# Reading a helical minibinder's interface

The starting design is a helical minibinder of 94 residues. It lays its second helix across the strands of an Immunity 53 family protein from Fibrella, with support from its third helix. Every structure and reported effect here is computed, not measured.

Target: MNELQSTLQWISDWFKVNCDGDWEHENQIMIQTISNPGWLLTVDLSDTTLENIEREETFDNSETDWYFYTISEKKFTGSGDLSKLPSLLYAFQENALLSQE

Starting binder: DGLSKRVRNLFREFIRLMRELKGAKDPEEIERVRKELRVVYHRLVAFADEDGEYELAFRANTAYDALSALVEAGRPGAFDEAVIDDLERLLRAN

Predicted structure:
């Protein structure tokens, strides 16, 4: 299984672990395009191991080679150019893995 | 009801940096402000689109592209100040 497939499976399992019959009705993982153009990934983090994390990462090399993410106010928000959706998913996974210990 | 606090703060910073870049003369200053503006611009558009503030994102994109093209031509001072004034007006109306 390639790295992206493994990360998508891990994210699915992470979401499932947080489901309790109520949580999944108020908390979503969302992927959308933005007008830069680019990607936006948001993950609601309430009642997860990530909810109290404050973190920010920025990479900005050029108009076509950039991403950033923030974790704040119980939400992961990441954005990047059109080539960066895997990078955003990896960034979320890495933070979630670090928070589980 | 208006711009979220995060988008309002980013839009204000975007306008300040646009004006700073327009007025920058020294190549090192131009490069520094250009990079700072680009980081703020990417965040502004992403969060504005997340909030459904599509007119703001479009206006920011249009102004940013125009100033960027002038910077690449070595002429940031040629950027129309009225565009910055219009962005300030948009900020106050929201």
């Amino acid at each position: 299984m390639n790295e992206l497939q493994s990360t998508l499976q891990w994210i699915s399992d992470w979401f499932k672990v947080n489901c309790d019959g109520d949580w999944e009705h108020e908390n979503q993982i969302m992927i959308q395009t933005i007008s830069n153009p680019g990607w936006l990934l948001t993950v609601d983090l309430s009642d997860t191991t990530l909810e109290n994390i404050e973190r920010e990462e920025t990479f900005d090399n050029s108009e076509t080679d950039w991403y950033f993410y923030t974790i704040s106010e119980k939400k992961f928000t990441g954005s990047g150019d059109l080539s960066k959706l895997p990078s955003l998913l990896y960034a979320f996974q890495e933070n979630a893995l670090l928070s589980q210990e | 009801d208006g711009l979220s606090k995060r988008v309002r703060n980013l839009f204000r910073e975007f306008i300040r940096l646009m004006r700073e870049l327009k007025g920058a003369k020294d190549p090192e200053e131009i490069e520094r402000v250009r990079k700072e503006l680009r980081v703020v611009y990417h965040r502004l558009v992403a969060f504005a689109d997340e909030d459904g503030e599509y007119e703001l994102a479009f206006r920011a994109n249009t102004a940013y592209d125009a100033l960027s093209a002038l910077v690449e031509a070595g002429r940031p001072g040629a950027f129309d100040e009225a565009v910055i004034d219009d962005l300030e007006r948009l900020l106050r109306a929201n």

Binder Arg38, His42 and Arg43 face an acidic patch formed by target Glu56, Asp60 and Glu63. Further along, binder Ala46 and Phe47 rest on target Phe68, binder Asp49 hydrogen-bonds to target Ser35, and binder Glu50 pairs with target Lys75. All substitutions are in the binder, and each candidate is built on and compared with the best design so far, the current lead.

## The second helix across the strands

Together, p.His42Phe and p.Arg43Tyr are predicted to make the starting design a far less potent binder. Phe42 still packs against target Trp66 but cannot hydrogen-bond to Asp60. Tyr43 hydrogen-bonds to target Glu56 and Thr58, yet has no charge for a salt bridge. Both losses plausibly matter on this acidic surface.

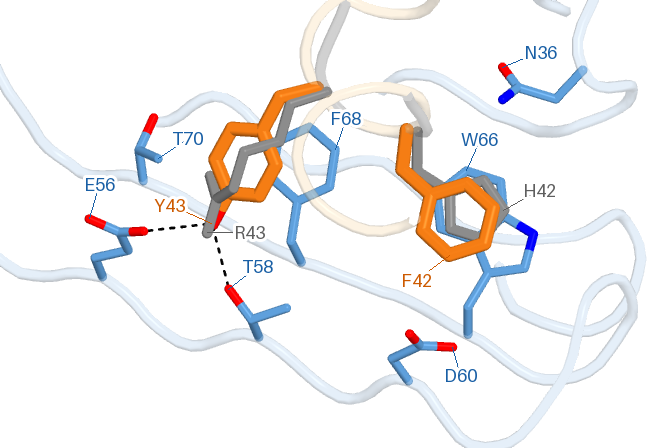
Binder p.Arg43Tyr and p.His42Phe near target Glu56, Asp60 and Trp66, with old side chains gray, new ones orange and target residues blue. These views use one predicted model apiece and draw its polar contacts as dashes; a bond that most other predictions lack is treated as absent in the text.

The p.Tyr41Arg and p.Glu50Met candidate shows improved predicted binding and becomes the current lead. Tyr41 only grazed target Asn36, whereas Arg41 hydrogen-bonds to its backbone and forms a salt bridge with Glu63. Met50 keeps the packing on target Leu40 but gives up the Lys75 salt bridge. Binder Asn61 also gains a bond to the target Ser35 backbone. Arg41 is a plausible source of the gain, though it is not tested alone.

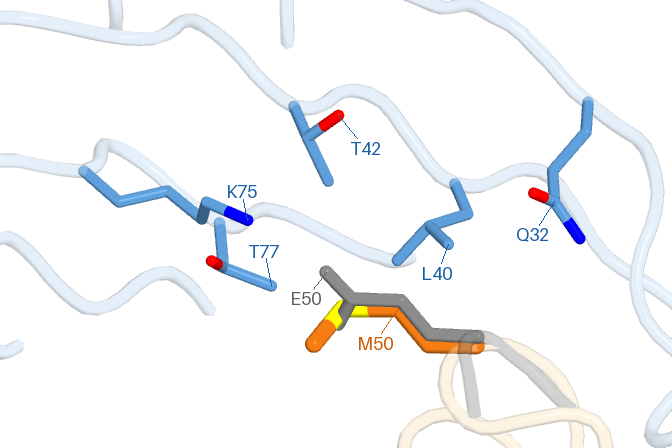
Binder p.Glu50Met near target Leu40 and Lys75.

If we introduce p.His42Leu and p.Arg43Met, we see much looser modelled binding. These nonpolar side chains still lie against target Trp66 and Phe68, but the hydrogen bonds to Asp60 and Thr58 and the salt bridge to Glu56 disappear. Packing alone seems insufficient here.

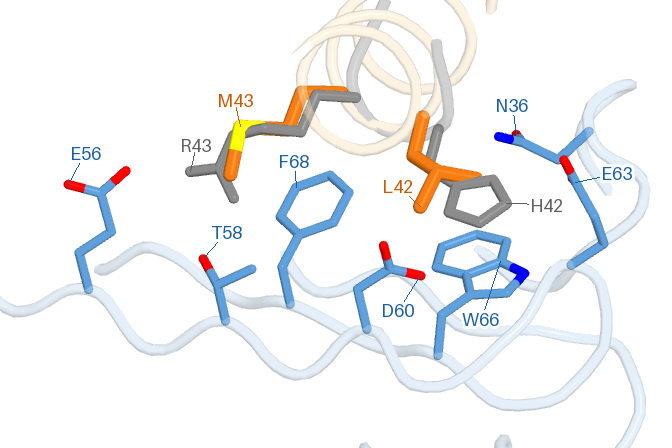
Binder p.His42Leu and p.Arg43Met near target Glu56, Asp60, Trp66 and Phe68.

With p.Arg41Lys, p.Arg43His, p.Ala46Leu and p.Asp49Asn, the predicted association is far weaker than in the current lead. Leu46 reaches more of the target, adding Ile34, Leu40 and Ser79. However, Lys41 and His43 lose the salt bridges to target Glu63 and Glu56, and Asn49 loses the bond to the Ser35 backbone. These losses probably outweigh the added packing.

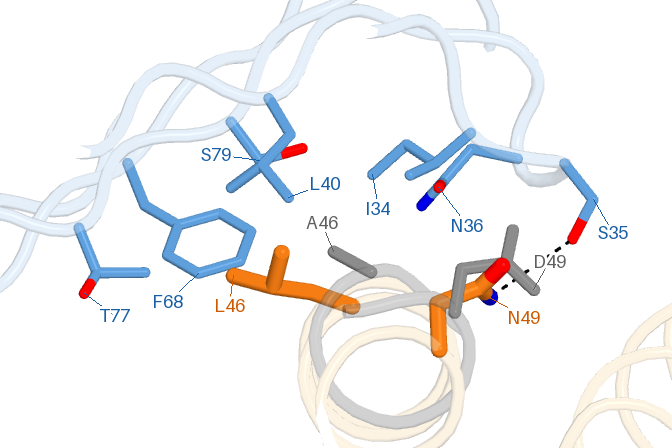
Binder p.Ala46Leu and p.Asp49Asn near target Ile34, Ser35, Leu40 and Phe68.

Following p.Arg38Lys, p.His42Tyr, p.Arg43Phe and p.Ala46Leu, the binder is expected to bind much more weakly. No reliable binding pose emerges, so there are no new contacts to interpret. The replaced arginines had supplied salt bridges to target Asp60 and Glu56.

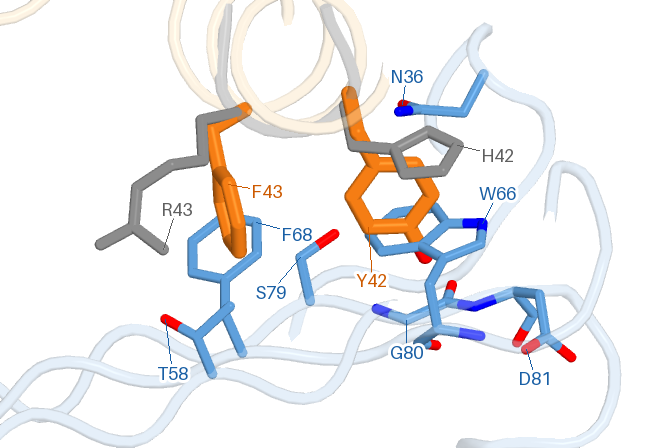
Binder p.His42Tyr and p.Arg43Phe near target Trp66 and Phe68, with the variant laid onto the earlier design's pose.

The pair p.Val45Leu and p.Met50Val seems to hurt predicted binding badly. Leu45 keeps contact with target Asn36 but leaves Ser35, while Val50 still touches Leu40. Binder Arg38 and Asn61 each lose a hydrogen bond to the target backbone. The binder may sit differently, but these modest changes do not fully explain the drop.

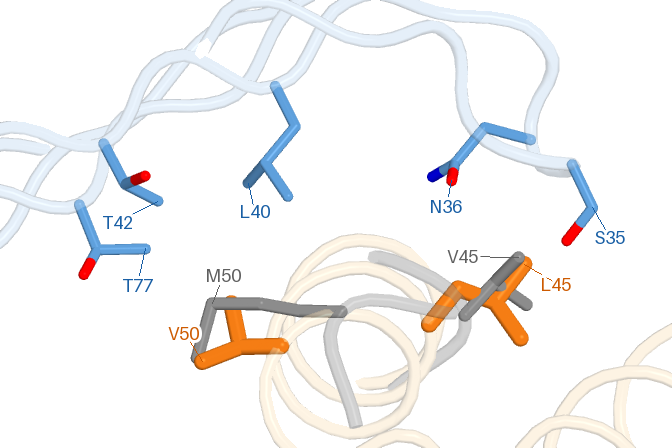
Binder p.Met50Val and p.Val45Leu near target Ser35, Asn36 and Leu40.

## The flanking loops and the central face

Combining p.Arg38Lys, p.His42Leu, p.Asn61Leu and p.Tyr64His may render the binder far less potent than the current lead, according to the prediction. Its placement on the target becomes uncertain. The original side chains hydrogen-bonded to target Asp60, Ser35 and Glu63, so several polar links are disturbed at once.

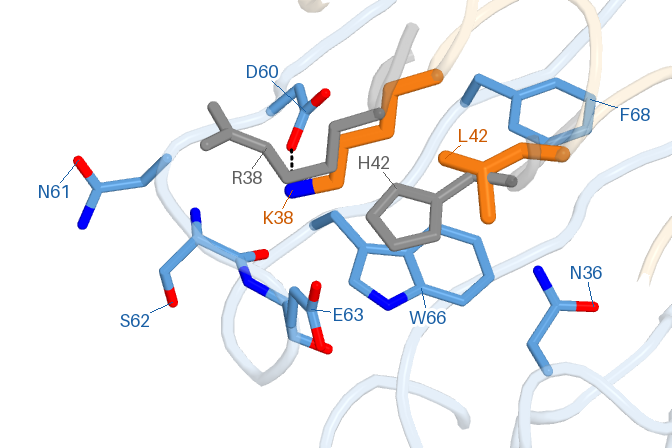
Binder p.His42Leu and p.Arg38Lys near target Asp60, Glu63 and Trp66.

In the p.Arg6Lys, p.Arg43Gln, p.Ala46Leu and p.Met50Arg candidate, computed binding is severely impaired. Position 6 remains at the fringe, and Leu46 again broadens the packing. Arg50 trades contact with target Leu40 for a hydrogen bond to Thr77, bringing positive charge toward Lys75. Neutral Gln43 loses the bonds to target Glu56 and Thr58, a likely contributor.

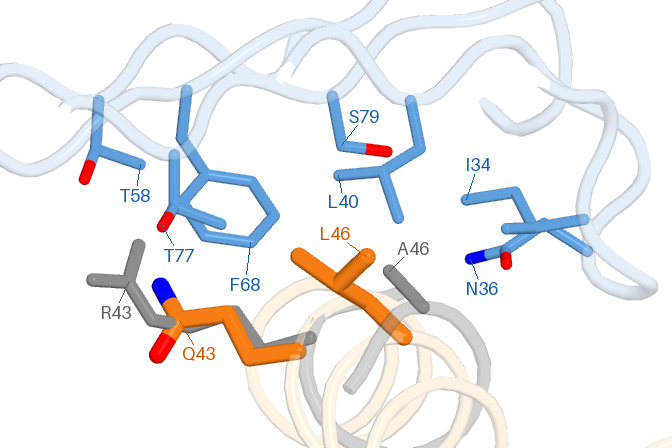
Binder p.Ala46Leu and p.Arg43Gln near target Leu40, Thr58 and Phe68.

Introducing p.His42Asn and p.Arg43Lys gives tighter predicted binding, and both are carried forward. Lys43 preserves the salt bridge to target Glu56, the hydrogen bond to Thr58 and the contact with Phe68, and adds packing on Thr58. Asn42 gives up target Asp60 and Glu63 but adds a hydrogen bond to Asn36. Position 42 thus appears able to change polar partners, while position 43 retains its charge.

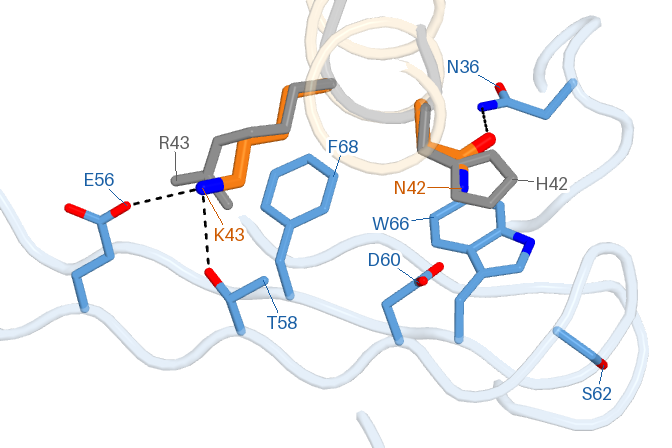
Binder p.His42Asn and p.Arg43Lys near target Asn36, Glu56 and Thr58.

With p.Asp49Asn and p.Tyr64Arg, the modelled association is weaker than in the current lead. Arg64 replaces a hydrogen bond and packing with a salt bridge to target Glu63. Asn49 stays against target Ile34 but loses both hydrogen bonds to Ser35, and binder Val45 also loses touch with that serine. Loosening this loop may cost more than the new charge pair returns.

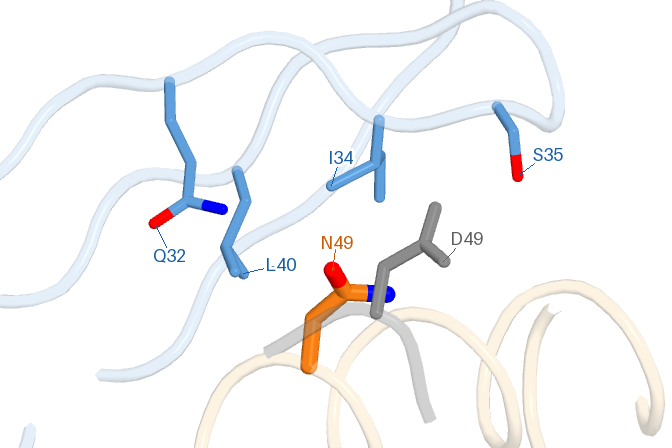
Binder p.Asp49Asn near target Ile34 and Ser35.

After p.Arg38Asn, p.Lys43Ser, p.Asp49Glu and p.Met50Lys, the binder is predicted to bind far more weakly, with no dependable pose. Neutral Asn38 and Ser43 cannot reproduce the salt bridges to target Asp60 and Glu56, though the individual effects cannot be separated.

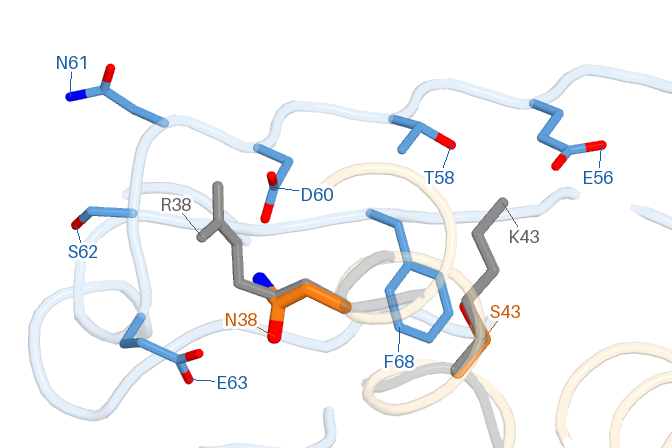
Binder p.Arg38Asn and p.Lys43Ser near target Glu56 and Asp60, with the variant laid onto the earlier design's pose.

The set p.Arg38Leu, p.Val39Leu, p.Asn42Leu and p.Lys43Ala appears very damaging to predicted binding. Again the binder finds no convincing placement. A stretch that offered two positive charges and an amide is now nonpolar, presumably a poor match for the target's carboxylates.

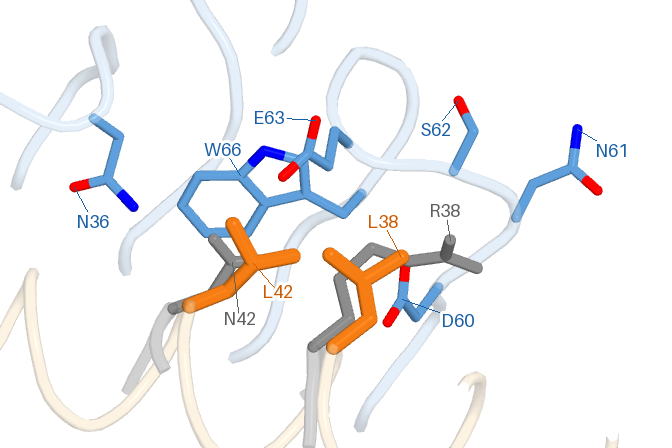
Binder p.Asn42Leu and p.Arg38Leu near target Asn36, Asp60 and Trp66.

Making p.Arg38Val and p.Tyr64Asn is expected to leave the binder much less potent. Val38 still touches target Ser62 and Glu63 but loses the Asp60 salt bridge. Asn64 keeps the hydrogen bond to target Glu63 without the ring's packing. Binder Asp65 now lies close to that glutamate, which may add repulsion.

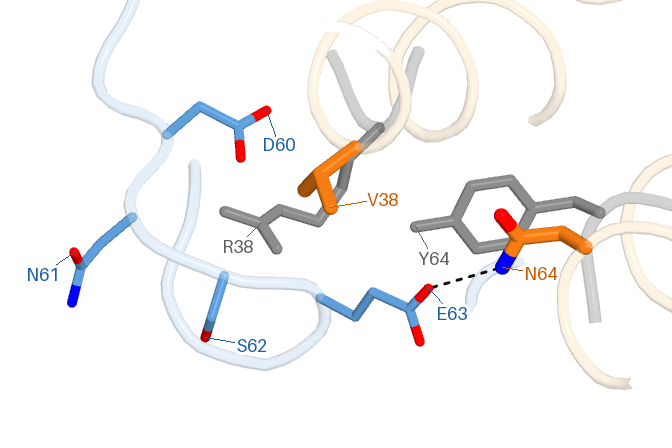
Binder p.Arg38Val and p.Tyr64Asn near target Asp60, Ser62 and Glu63.

## The Ser35 edge and the acidic patch

For p.Lys35Asp, p.Val45Ile, p.Ala46Gly and p.Asn61Val, modelled binding is greatly impaired. Ile45 preserves the valine's contacts, but Gly46 loses the packing on target Phe68 and Val61 loses the bond to the target Ser35 backbone. Glycine may also destabilize the helix, and binder Asp35 places negative charge near target Asp60.

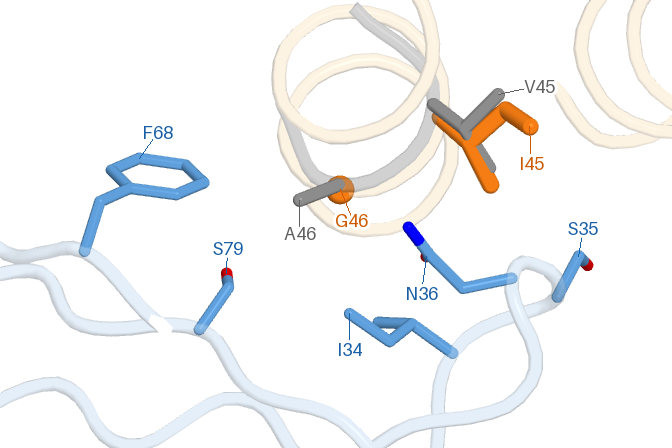
Binder p.Ala46Gly and p.Val45Ile near target Ser35, Asn36 and Phe68.

If we introduce p.Arg34His, p.Val39Ile, p.Asp49Tyr and p.Met50Glu, predicted binding tightens, and this candidate becomes the current lead. His34 only brushes target Glu63, while the larger Ile39 reaches Thr58 as well as Asp60. Tyr49 retains the packing on target Ile34 and both hydrogen bonds to Ser35. Glu50, the starting residue, returns with different contacts, hydrogen-bonding to target Thr77 and packing against Thr42 and Lys75. Binder Lys35 gains a bond to the target Asp60 backbone, although some bonds to Asn36 lapse. The credit belongs to the combination.

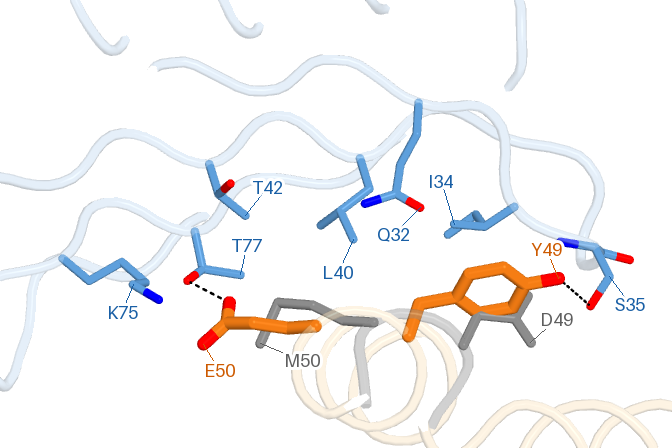
Binder p.Asp49Tyr and p.Met50Glu near target Ile34, Ser35, Lys75 and Thr77.

The p.Ile39Val, p.Asn42Thr, p.Tyr49Phe and p.Asn61Gln candidate has a weaker computed association than the current lead. Phe49 lacks the hydroxyl and only packs on target Ile34 and Ser35, and Gln61 also loses its bond to Ser35. Thr42 drops the hydrogen bond to target Asn36, and Val39 retreats from Thr58. The pattern suggests that this edge needs well-placed hydrogen bonds.

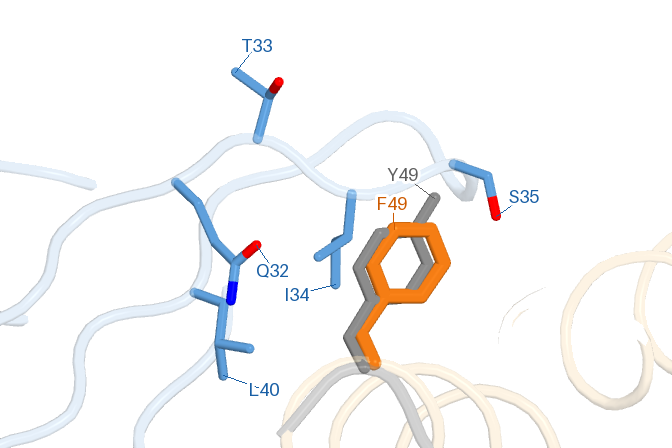
Binder p.Tyr49Phe near target Ile34 and Ser35.

Following p.Asn42Tyr and p.Tyr64Gln, the binder is predicted to bind more weakly. Tyr42 leaves target Asn36 but hydrogen-bonds to Asp60 and the Ser62 backbone and packs more widely. Gln64 scarcely reaches target Glu63, and binder Asp65 again approaches that like charge. Losses around position 64 may offset the gains, or the ring at 42 may fit poorly.

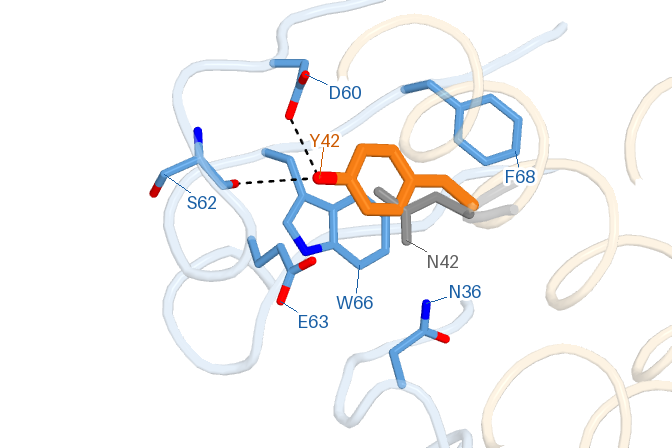
Binder p.Asn42Tyr near target Asp60, Ser62 and Trp66.

The pair p.Ile39Arg and p.Lys43Asn seems to hurt modelled binding. Arg39 touches target Thr58 but leaves Asp60 and forms no salt bridge. Asn43 keeps only target Phe68, losing Glu56 and Thr58. Positive charge one helical turn away apparently cannot substitute for Lys43.

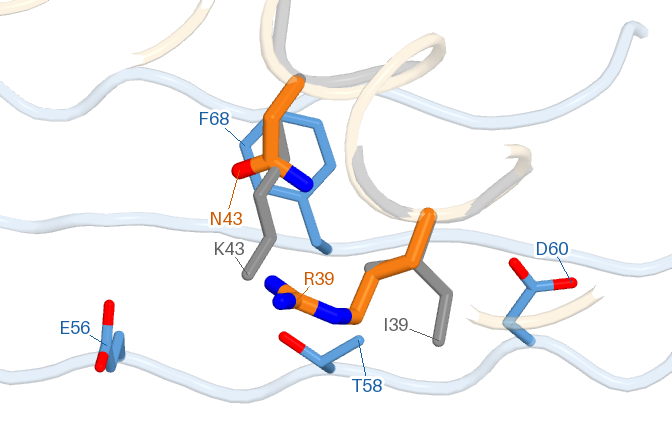
Binder p.Ile39Arg and p.Lys43Asn near target Glu56, Thr58 and Asp60.

## The interface as a whole

The best design carries p.Arg34His, p.Val39Ile, p.Tyr41Arg, p.His42Asn, p.Arg43Lys and p.Asp49Tyr. It has a confidently modelled interface and is predicted to bind far better than the start.

Final binder: DGLSKRVRNLFREFIRLMRELKGAKDPEEIERVHKELRIVRNKLVAFAYEDGEYELAFRANTAYDALSALVEAGRPGAFDEAVIDDLERLLRAN

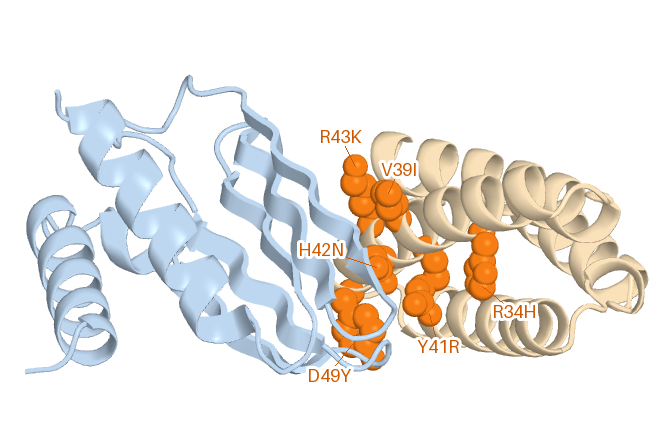
The final complex, with the target pale blue, the binder pale orange and side chains that differ from the start as orange spheres.

Because substitutions always come in groups, preferences at single positions remain inferences. The predictions favor positive side chains aimed at the target's acidic patch: binder Arg38 for Asp60, Arg41 for Glu63, and lysine or arginine at 43 for Glu56. Among these, they favor a compact polar residue at binder position 42, asparagine or histidine, with isoleucine at 39.

In the middle, they favor binder Val45 against target Asn36, and Ala46 and Phe47 against target Phe68. Target Ser35 is best served by binder Asn61 and by tyrosine or aspartate at 49, both of which bond to its backbone. Binder position 50 accommodates glutamate or methionine, and Tyr64 offers target Glu63 both packing and a hydrogen bond.

The predictions argue against removing the charge at binder positions 38 or 43, making 42 nonpolar, putting leucine or glycine at 46, or placing positive charge at 50. Extra packing does not appear to compensate for lost salt bridges and hydrogen bonds on this surface.